Mutating a nanobody against a bacterial DUF1508 protein

The target was a bacterial DUF1508 domain-containing protein: MAKFVISRSTNAQYYFTFHGDNGERMLLSEMYVTKQSAINGAGAAKAASPYDKNYSRLTASNNQPYFLLKAENGQVLGVSETYSSTYARDTAIDTMKRTAPSASIVDNT

The starting nanobody, numbered sequentially along its chain, was: QVQLQESGGGLVQPGGSLRLSCAASGSDSLIHYMGWYRQPPGKQREWVATISYAGRIYYADSVKGRFAISRDNAKNTVYLQMNDLKPEDTAVYYCNALTLSGESWGQGTQVTVSS

In silico complex, binder last:
């Protein structure tokens, strides 16, 4: 099942990752000082996820496409991996738009 | 799968400067965060600084104003410019990377601040 997973990094900050239905990790968040802020960030990502306008389509320094998910105010909520083609990147965005709005938030700390 | 190689460590006098580098290899995807940790003699490893792919920067309070982290995404390389070095900055400095696959660590580079 698709889910947002809250994790604690070695610098004692929190982040979330988004996992698709097959367990594929698709998005890694910014760092948060508290667990509650990471949970709130995951909630913001869930709420932003249905809307194409919240995805920025970019090219990494190795020329592979990737995307960002942003809040309405332009704040970056998370960054994808890179993809082998723009088709693969756009397919991943479509998957996230379909599955993230109903995903649960899981505390893995 | 990410391999990290630090360089730039050495012996320096108090008040001096050093620039550490860490090159990453073996990743097929972008590296979301790169950073530096250090382990002083007889102490636990402690966080120093982190930088995101987009350039957002985080510092430990102990190094703010003296250290500057940067990265070159085309080279998959992170840098730590260390200025106004003090004896308490003596440590093995480790490079760290965070991807969707988890965290990776370098082997470390020794920095010694001594008169």
């Amino acid at each position: 099942m698709a889910k947002f997973v809250i994790s604690r990094s070695t610098n004692a900050q929190y982040y979330f990752t988004f996992h698709g239905d097959n367990g594929e990790r698709m998005l890694l968040s910014e760092m948060y000082v508290t667990k509650q802020s990471a949970i709130n960030g995951a909630g913001a990502a869930k709420a932003a996820s249905p809307y194409d306008k919240n995805y920025s389509r970019l090219t990494a320094s190795n020329n592979q496409p990737y995307f960002l998910l942003k809040a309405e105010n332009g704040q970056v909520l998370g960054v994808s991996e890179t993809y082998s083609s723009t088709y693969a990147r756009d397919t991943a965005i479509d998957t996230m738009k379909r599955t993230a709005p109903s995903a649960s938030i899981v505390d893995n700390t | 799968q990410v391999q990290l190689q630090e360089s730039g460590g050495g012996l320096v006098q108090p008040g001096g400067s050093l620039r550490l580098s860490c090159a990453a290899s073996g990743s097929d995807s972008l590296i979301h965060y790169m950073g530096w940790y250090r382990q002083p003699p007889g102490k636990q490893r402690e966080w120093v600084a982190t930088i995101s792919y987009a350039g957002r920067i985080y510092y430990a309070d102990s190094v703010k104003g003296r250290f500057a982290i940067s990265r070159d995404n085309a080279k998959n390389t992170v840098y730590l410019q260390m200025n106004d070095l003090k004896p308490e900055d003596t440590a093995v400095y480790y490079c760290n990377a965070l991807t969707l696959s988890g965290e990776s660590w370098g082997q470390g580079t020794q920095v010694t601040v001594s008169s």

Every gain, loss and neutral effect described here, like every structure, was computed rather than measured.

The first step, Y33E in CDR1, was predicted to be very harmful. The binder's Tyr33 had rested against target Leu28, Glu30 and Met31 and hydrogen-bonded to the backbone of Ser29 and Met31. With glutamate, no reliable binding arrangement emerged. A flexible acid probably could not replace a ring that covered nonpolar surface while holding a hydroxyl within reach of the backbone.

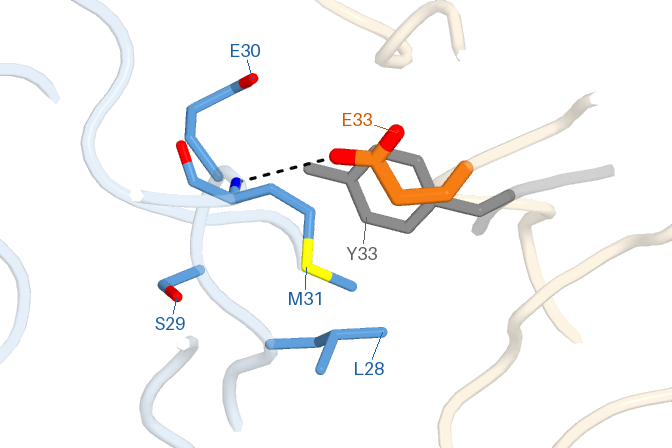
Y33E is shown with the old side chain in gray, the new one in orange, and target Leu28, Ser29, Glu30 and Met31 in blue. Only one of the repeated predictions is pictured each time, with dashes for its possible hydrogen bonds; a bond that most other predictions lack is treated as absent in the text.

Next, L30M in CDR1 and S101R in CDR3 were together expected to enhance affinity. Like the leucine before it, Met30 lay against target Tyr66 and Thr82, but it exchanged Val79 for Glu81. Ser101 had only grazed target Arg25, and Arg101 grazed both Arg25 and Glu81, while the binder's Leu100 gained contact with target Thr17. Flexible methionine may have fitted this partly polar patch better, although neither mutation was tested alone. Both entered the parent sequence, the best design so far and the basis of the next step.

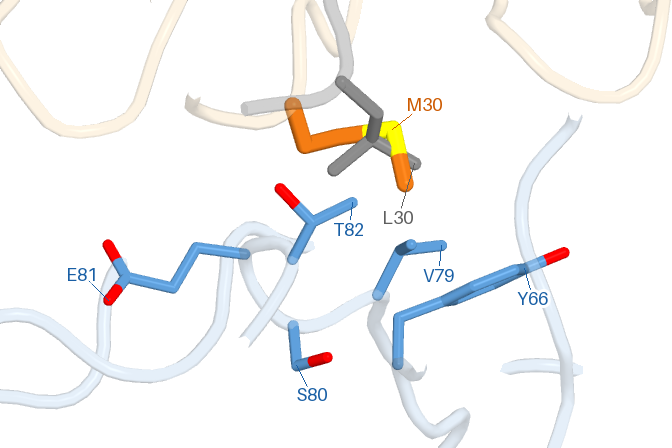
L30M is shown with target Tyr66, Val79, Glu81 and Thr82.

Combining Y33D with Y58N in CDR2 was expected to reduce affinity sharply. Both tyrosines had touched target Met31, and without them the nanobody could not be placed with confidence. Small polar side chains presumably left that nonpolar surface poorly covered. The parent sequence was kept.

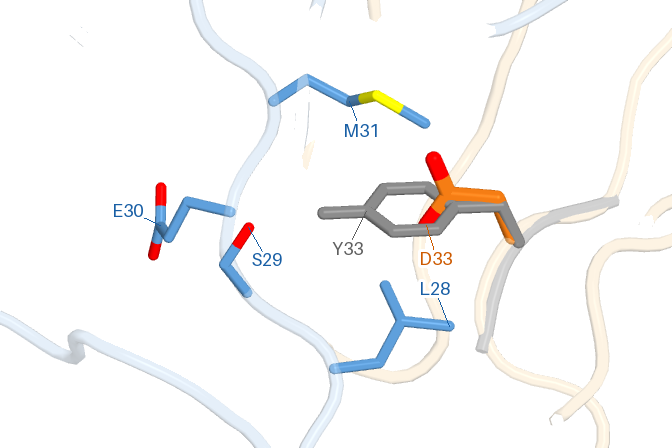
Y33D, overlaid on the parent's pose, appears beside target Leu28 through Met31.

Y33H alone was predicted to be strongly harmful and was dropped. The model gave no dependable complex in place of the one in which Tyr33 met target Leu28, Ser29 and Met31. Histidine is aromatic and can form hydrogen bonds, but it is shorter and more polar than tyrosine, so a ring by itself was apparently not enough.

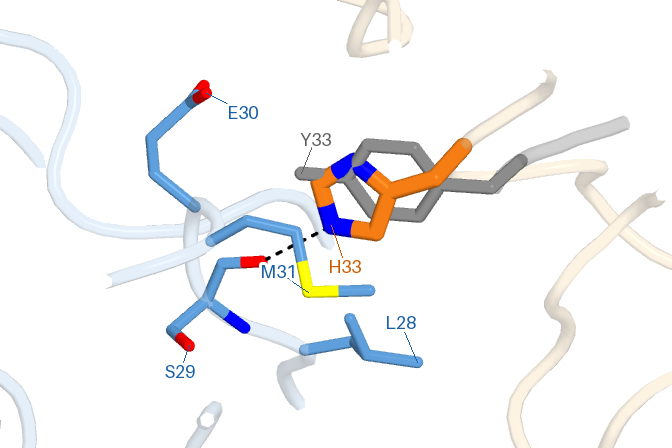
Y33H is shown with target Leu28, Ser29, Glu30 and Met31.

The pair Y33S and Y58R was also predicted to be very harmful and was discarded. The binding geometry became uncertain. Serine retains a hydroxyl but probably could not span the distance to the target backbone, and arginine put a charge where a ring had met target Met31. Their separate effects were unknown.

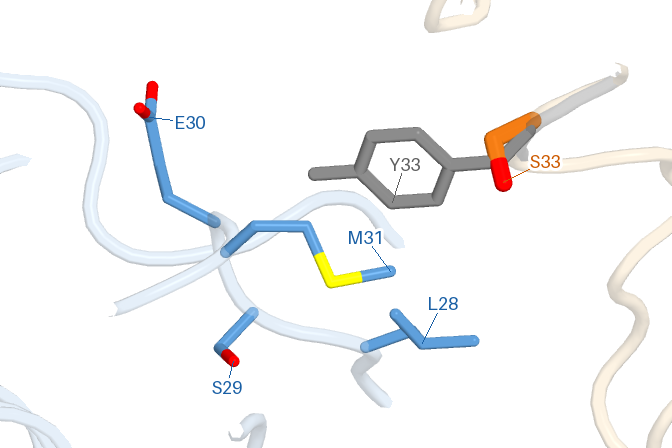
Y33S is superimposed on the parent's pose near target Leu28 through Met31.

Y58H with L100Q in CDR3 was expected to reduce affinity greatly, leaving the parent sequence unchanged. Leu100 had nestled among target Thr17, Arg25, Met26, Leu27, Leu28 and Glu81, with its backbone hydrogen-bonded to Arg25. The variant had no trustworthy docked structure. Burying a polar amide in that largely nonpolar site was a plausible cause, but replacing Tyr58 beside target Met31 could also have contributed.

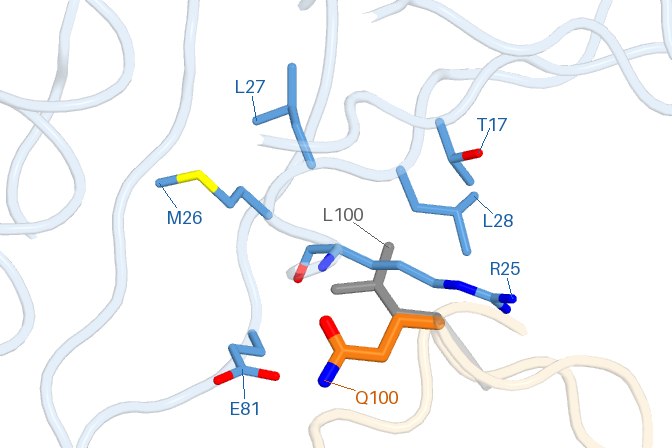
L100Q is laid onto the parent's pose with target Thr17, Arg25 through Leu28, and Glu81.

The CDR3 mutation L98M was predicted to be helpful. Leu98 had contacted target Tyr15 and Leu28, and Met98 kept both while also reaching Met31. The longer, unbranched side chain seemed to extend the hydrophobic packing enough to outweigh a lost contact between the binder's Leu100 and target Thr17. Met98 joined the parent sequence.

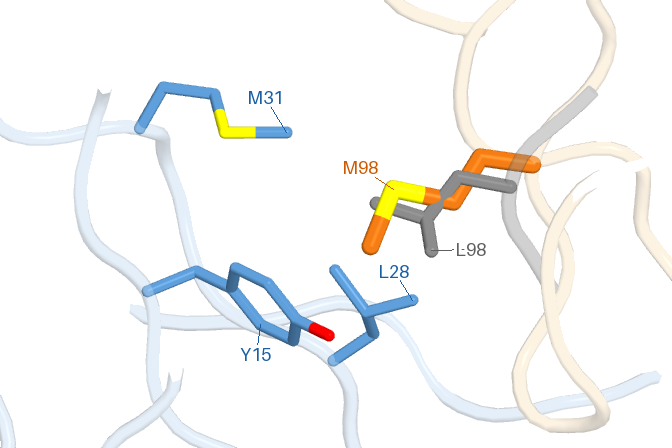
L98M is shown with target Tyr15, Leu28 and Met31.

In the following step, M98R and E103D, both in CDR3, were predicted to be harmful and were not retained. Arg98 still touched target Leu28 but lost Tyr15 and Met31. Glu103 had packed against target Thr10 and hydrogen-bonded to its side chain and backbone, whereas Asp103 hardly reached it. Either a charge in the hydrophobic patch or an acid one carbon too short could have explained the decline.

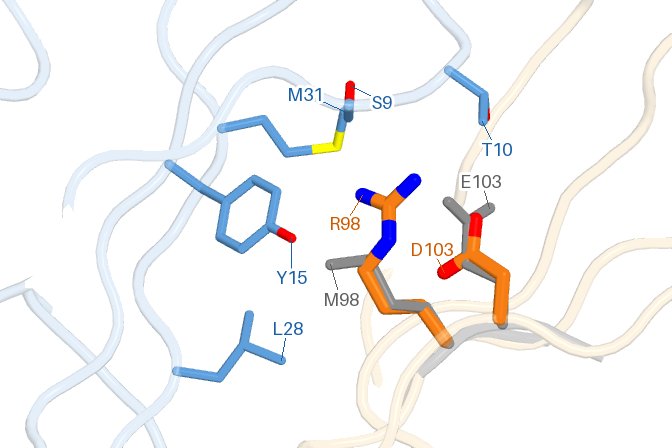
M98R and E103D are shown with target Thr10, Tyr15, Leu28 and Met31.

A54L in CDR2 was expected to enhance affinity. Ala54 had made no persistent contact, but leucine reached target Leu68, Val76 and Val79. These aliphatic residues offered a hydrophobic patch that alanine was probably too small to cover, and the added packing cost no existing contact. Leu54 was carried forward.

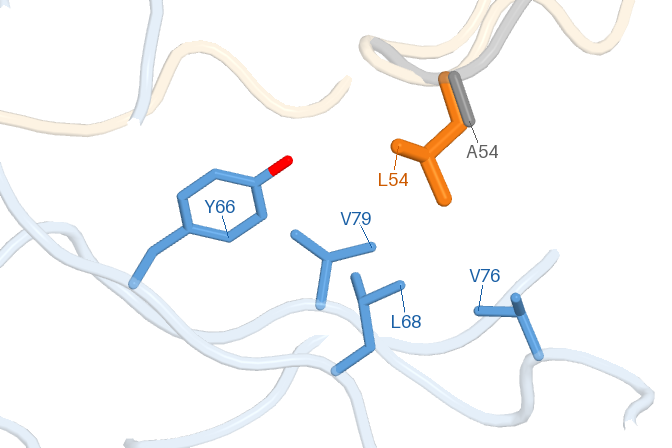
A54L is shown with target Tyr66, Leu68, Val76 and Val79.

Y33D, this time paired with Y58F, was predicted to be severely harmful and was rejected. No convincing complex was obtained. Phenylalanine preserved the ring at position 58, though not the hydroxyl suited to bonding with the backbone of target Met31. That conservative choice evidently did not make up for losing Tyr33 at the same time.

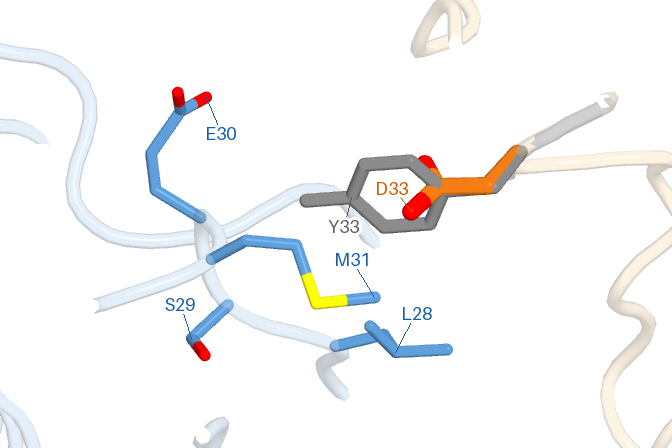
Y33D from this pair is overlaid on the parent's pose beside target Leu28 through Met31.

Together, R56H in CDR2 and R101D in CDR3 were predicted to be harmless, with no clear gain. Arg56 had formed a salt bridge with target Glu30, whereas His56 made no lasting contact. Asp101 turned a glancing contact with target Arg25 into a new salt bridge, and the binder's Tyr58 lost its hydrogen bond to target Met31. The gain and losses may have cancelled, and the parent sequence stayed as it was.

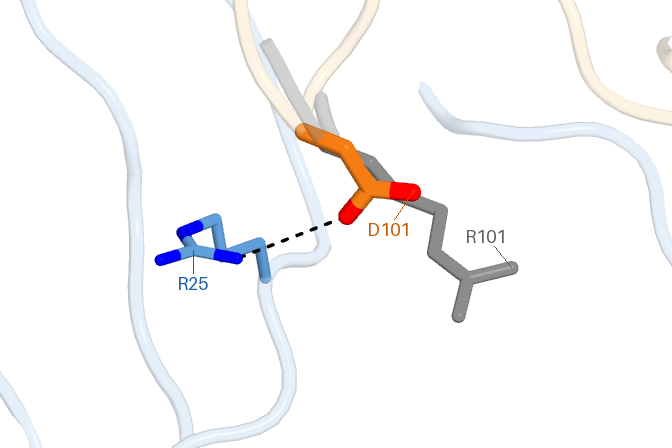
R101D is shown with target Arg25.

Y33T was expected to reduce affinity markedly and was set aside. The nanobody again lacked a well-defined position on the target. Threonine offers a hydroxyl and a methyl group, but it probably had neither the reach nor the broad face that Tyr33 had presented to target Leu28, Ser29 and Met31.

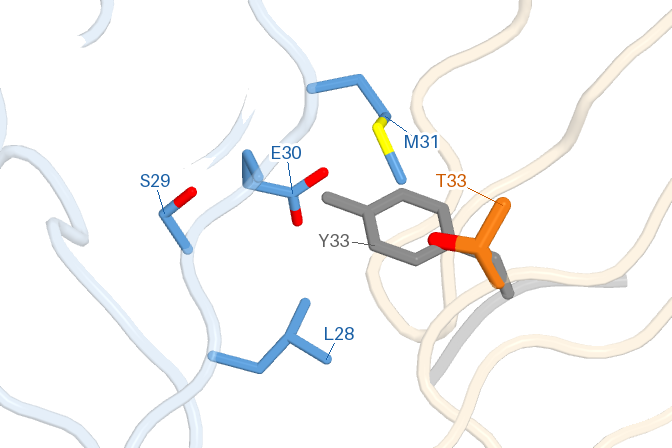
Y33T is shown beside target Leu28 through Met31.

For T50V in CDR2, the predicted effect was neutral. Thr50 had only brushed target Asn11, and the similarly sized valine packed against it. Nonpolar contact with a polar side chain probably offered little reward, and the mutation was not adopted.

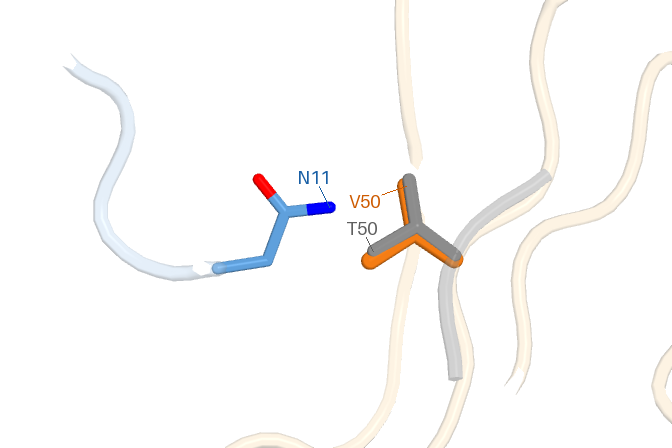
T50V is shown with target Asn11.

Y58I was likewise predicted to be harmless, and was not kept. Isoleucine maintained contact with target Met31 but lost the hydrogen bond to its backbone, while the binder's Thr50 gained one to target Asn11. This suggested that nonpolar contact at position 58 did not have to come from a ring.

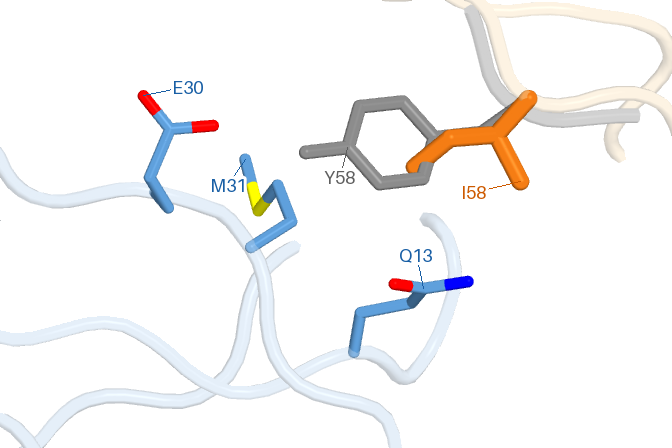
Y58I is shown with target Gln13, Glu30 and Met31.

With Y33V, affinity was expected to fall steeply, so the parent sequence stood. Valine scarcely touched target Met31 and lost both the Leu28 contact and the backbone hydrogen bonds. Elsewhere, the binder's Tyr37 and Tyr58 lost hydrogen bonds to target Thr10 and Met31, respectively, and its Tyr53 lost contact with target Ala60. Tyr33 thus appeared to help seat the whole interface, which a small hydrophobic residue could not do.

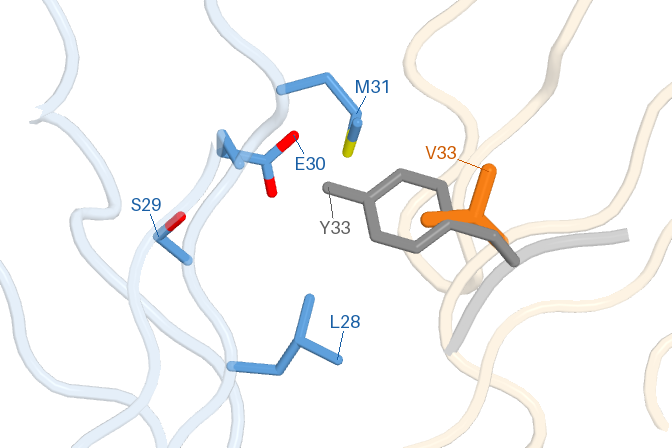
Y33V is shown with target Leu28, Ser29, Glu30 and Met31.

M30H in CDR1 was predicted to be harmful and was not carried forward. Histidine stayed against target Tyr66 and Thr82, but the packing and backbone hydrogen bond that Met30 had made with target Glu81 disappeared. New hydrogen bonds formed from His30 to the backbone of target Ser80 and from the binder's Ser29 to target Thr82. They apparently did not compensate, perhaps because polar groups must give up water to form such bonds.

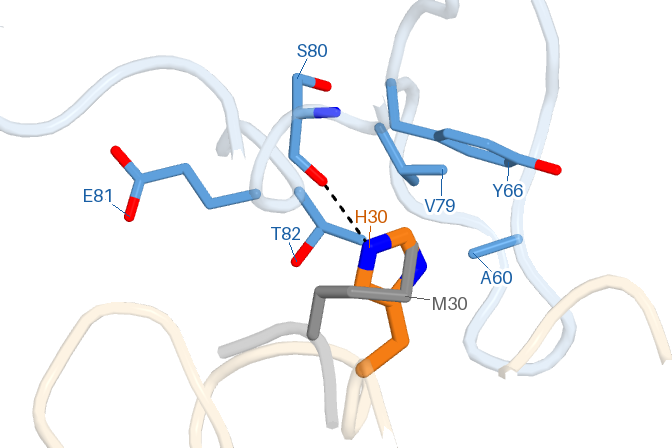
M30H is shown with target Tyr66, Ser80, Glu81 and Thr82.

Y58M was expected to leave affinity about the same and was not adopted. Methionine still lay against target Met31, without the backbone hydrogen bond, and the binder's Tyr37 lost its hydrogen bond to target Thr10. As with isoleucine, hydrophobic contact seemed sufficient here.

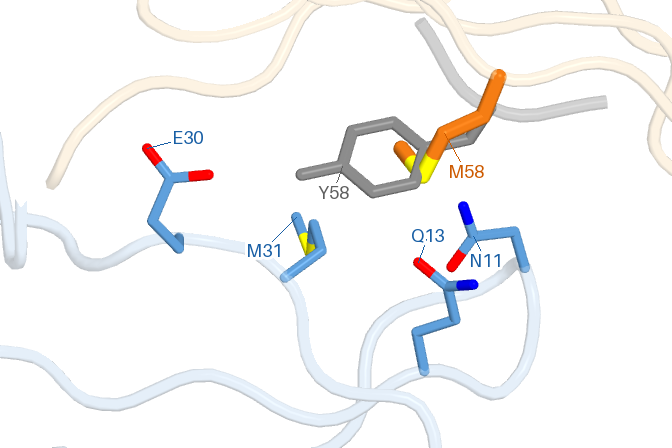
Y58M is shown with target Asn11, Gln13, Glu30 and Met31.

The best design carried L30M, A54L, L98M and S101R. It had a confidently modelled interface and was predicted to be far better than the starting nanobody. Its sequence was: QVQLQESGGGLVQPGGSLRLSCAASGSDSMIHYMGWYRQPPGKQREWVATISYLGRIYYADSVKGRFAISRDNAKNTVYLQMNDLKPEDTAVYYCNAMTLRGESWGQGTQVTVSS

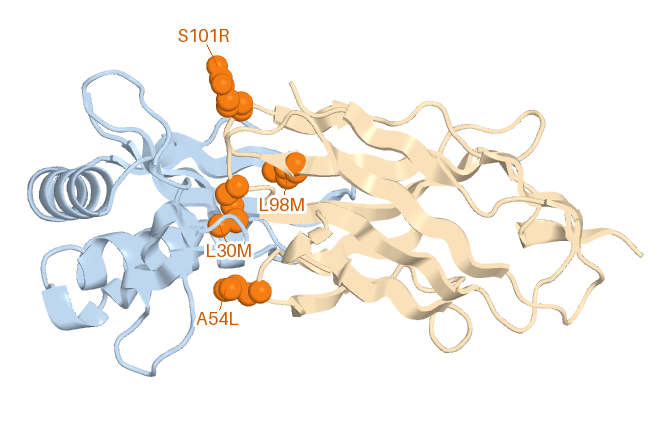
The whole complex is shown with the target in pale blue, the binder in pale orange, and the side chains that differ from the start as orange spheres.

Against this target, the predictions favored above all keeping the binder's Tyr33, which covered target Leu28 and Met31 and hydrogen-bonded to the nearby backbone. Every variant that replaced it, whether with an acid, histidine, a small alcohol or valine, fared far worse. They also favored nonpolar side chains with enough reach: methionine at binder position 98 for target Tyr15, Leu28 and Met31, and leucine at 54 for target Leu68, Val76 and Val79. At binder position 30, facing target Tyr66, Glu81 and Thr82, methionine was preferred to histidine.

The binder's Leu100 and Glu103 looked worth preserving, although each was changed only alongside another mutation, and Arg101 had no demonstrated benefit of its own. Its His32, Tyr37, Trp47, Tyr53, Asn73 and Trp105 also made contacts but were never varied. Binder position 58 accepted isoleucine or methionine, position 50 accepted valine, and one salt bridge could apparently be traded for another. Overall, the predictions favored extending hydrophobic packing around an intact Tyr33, and avoiding shortened contact residues or polar and charged groups at the target's nonpolar patches.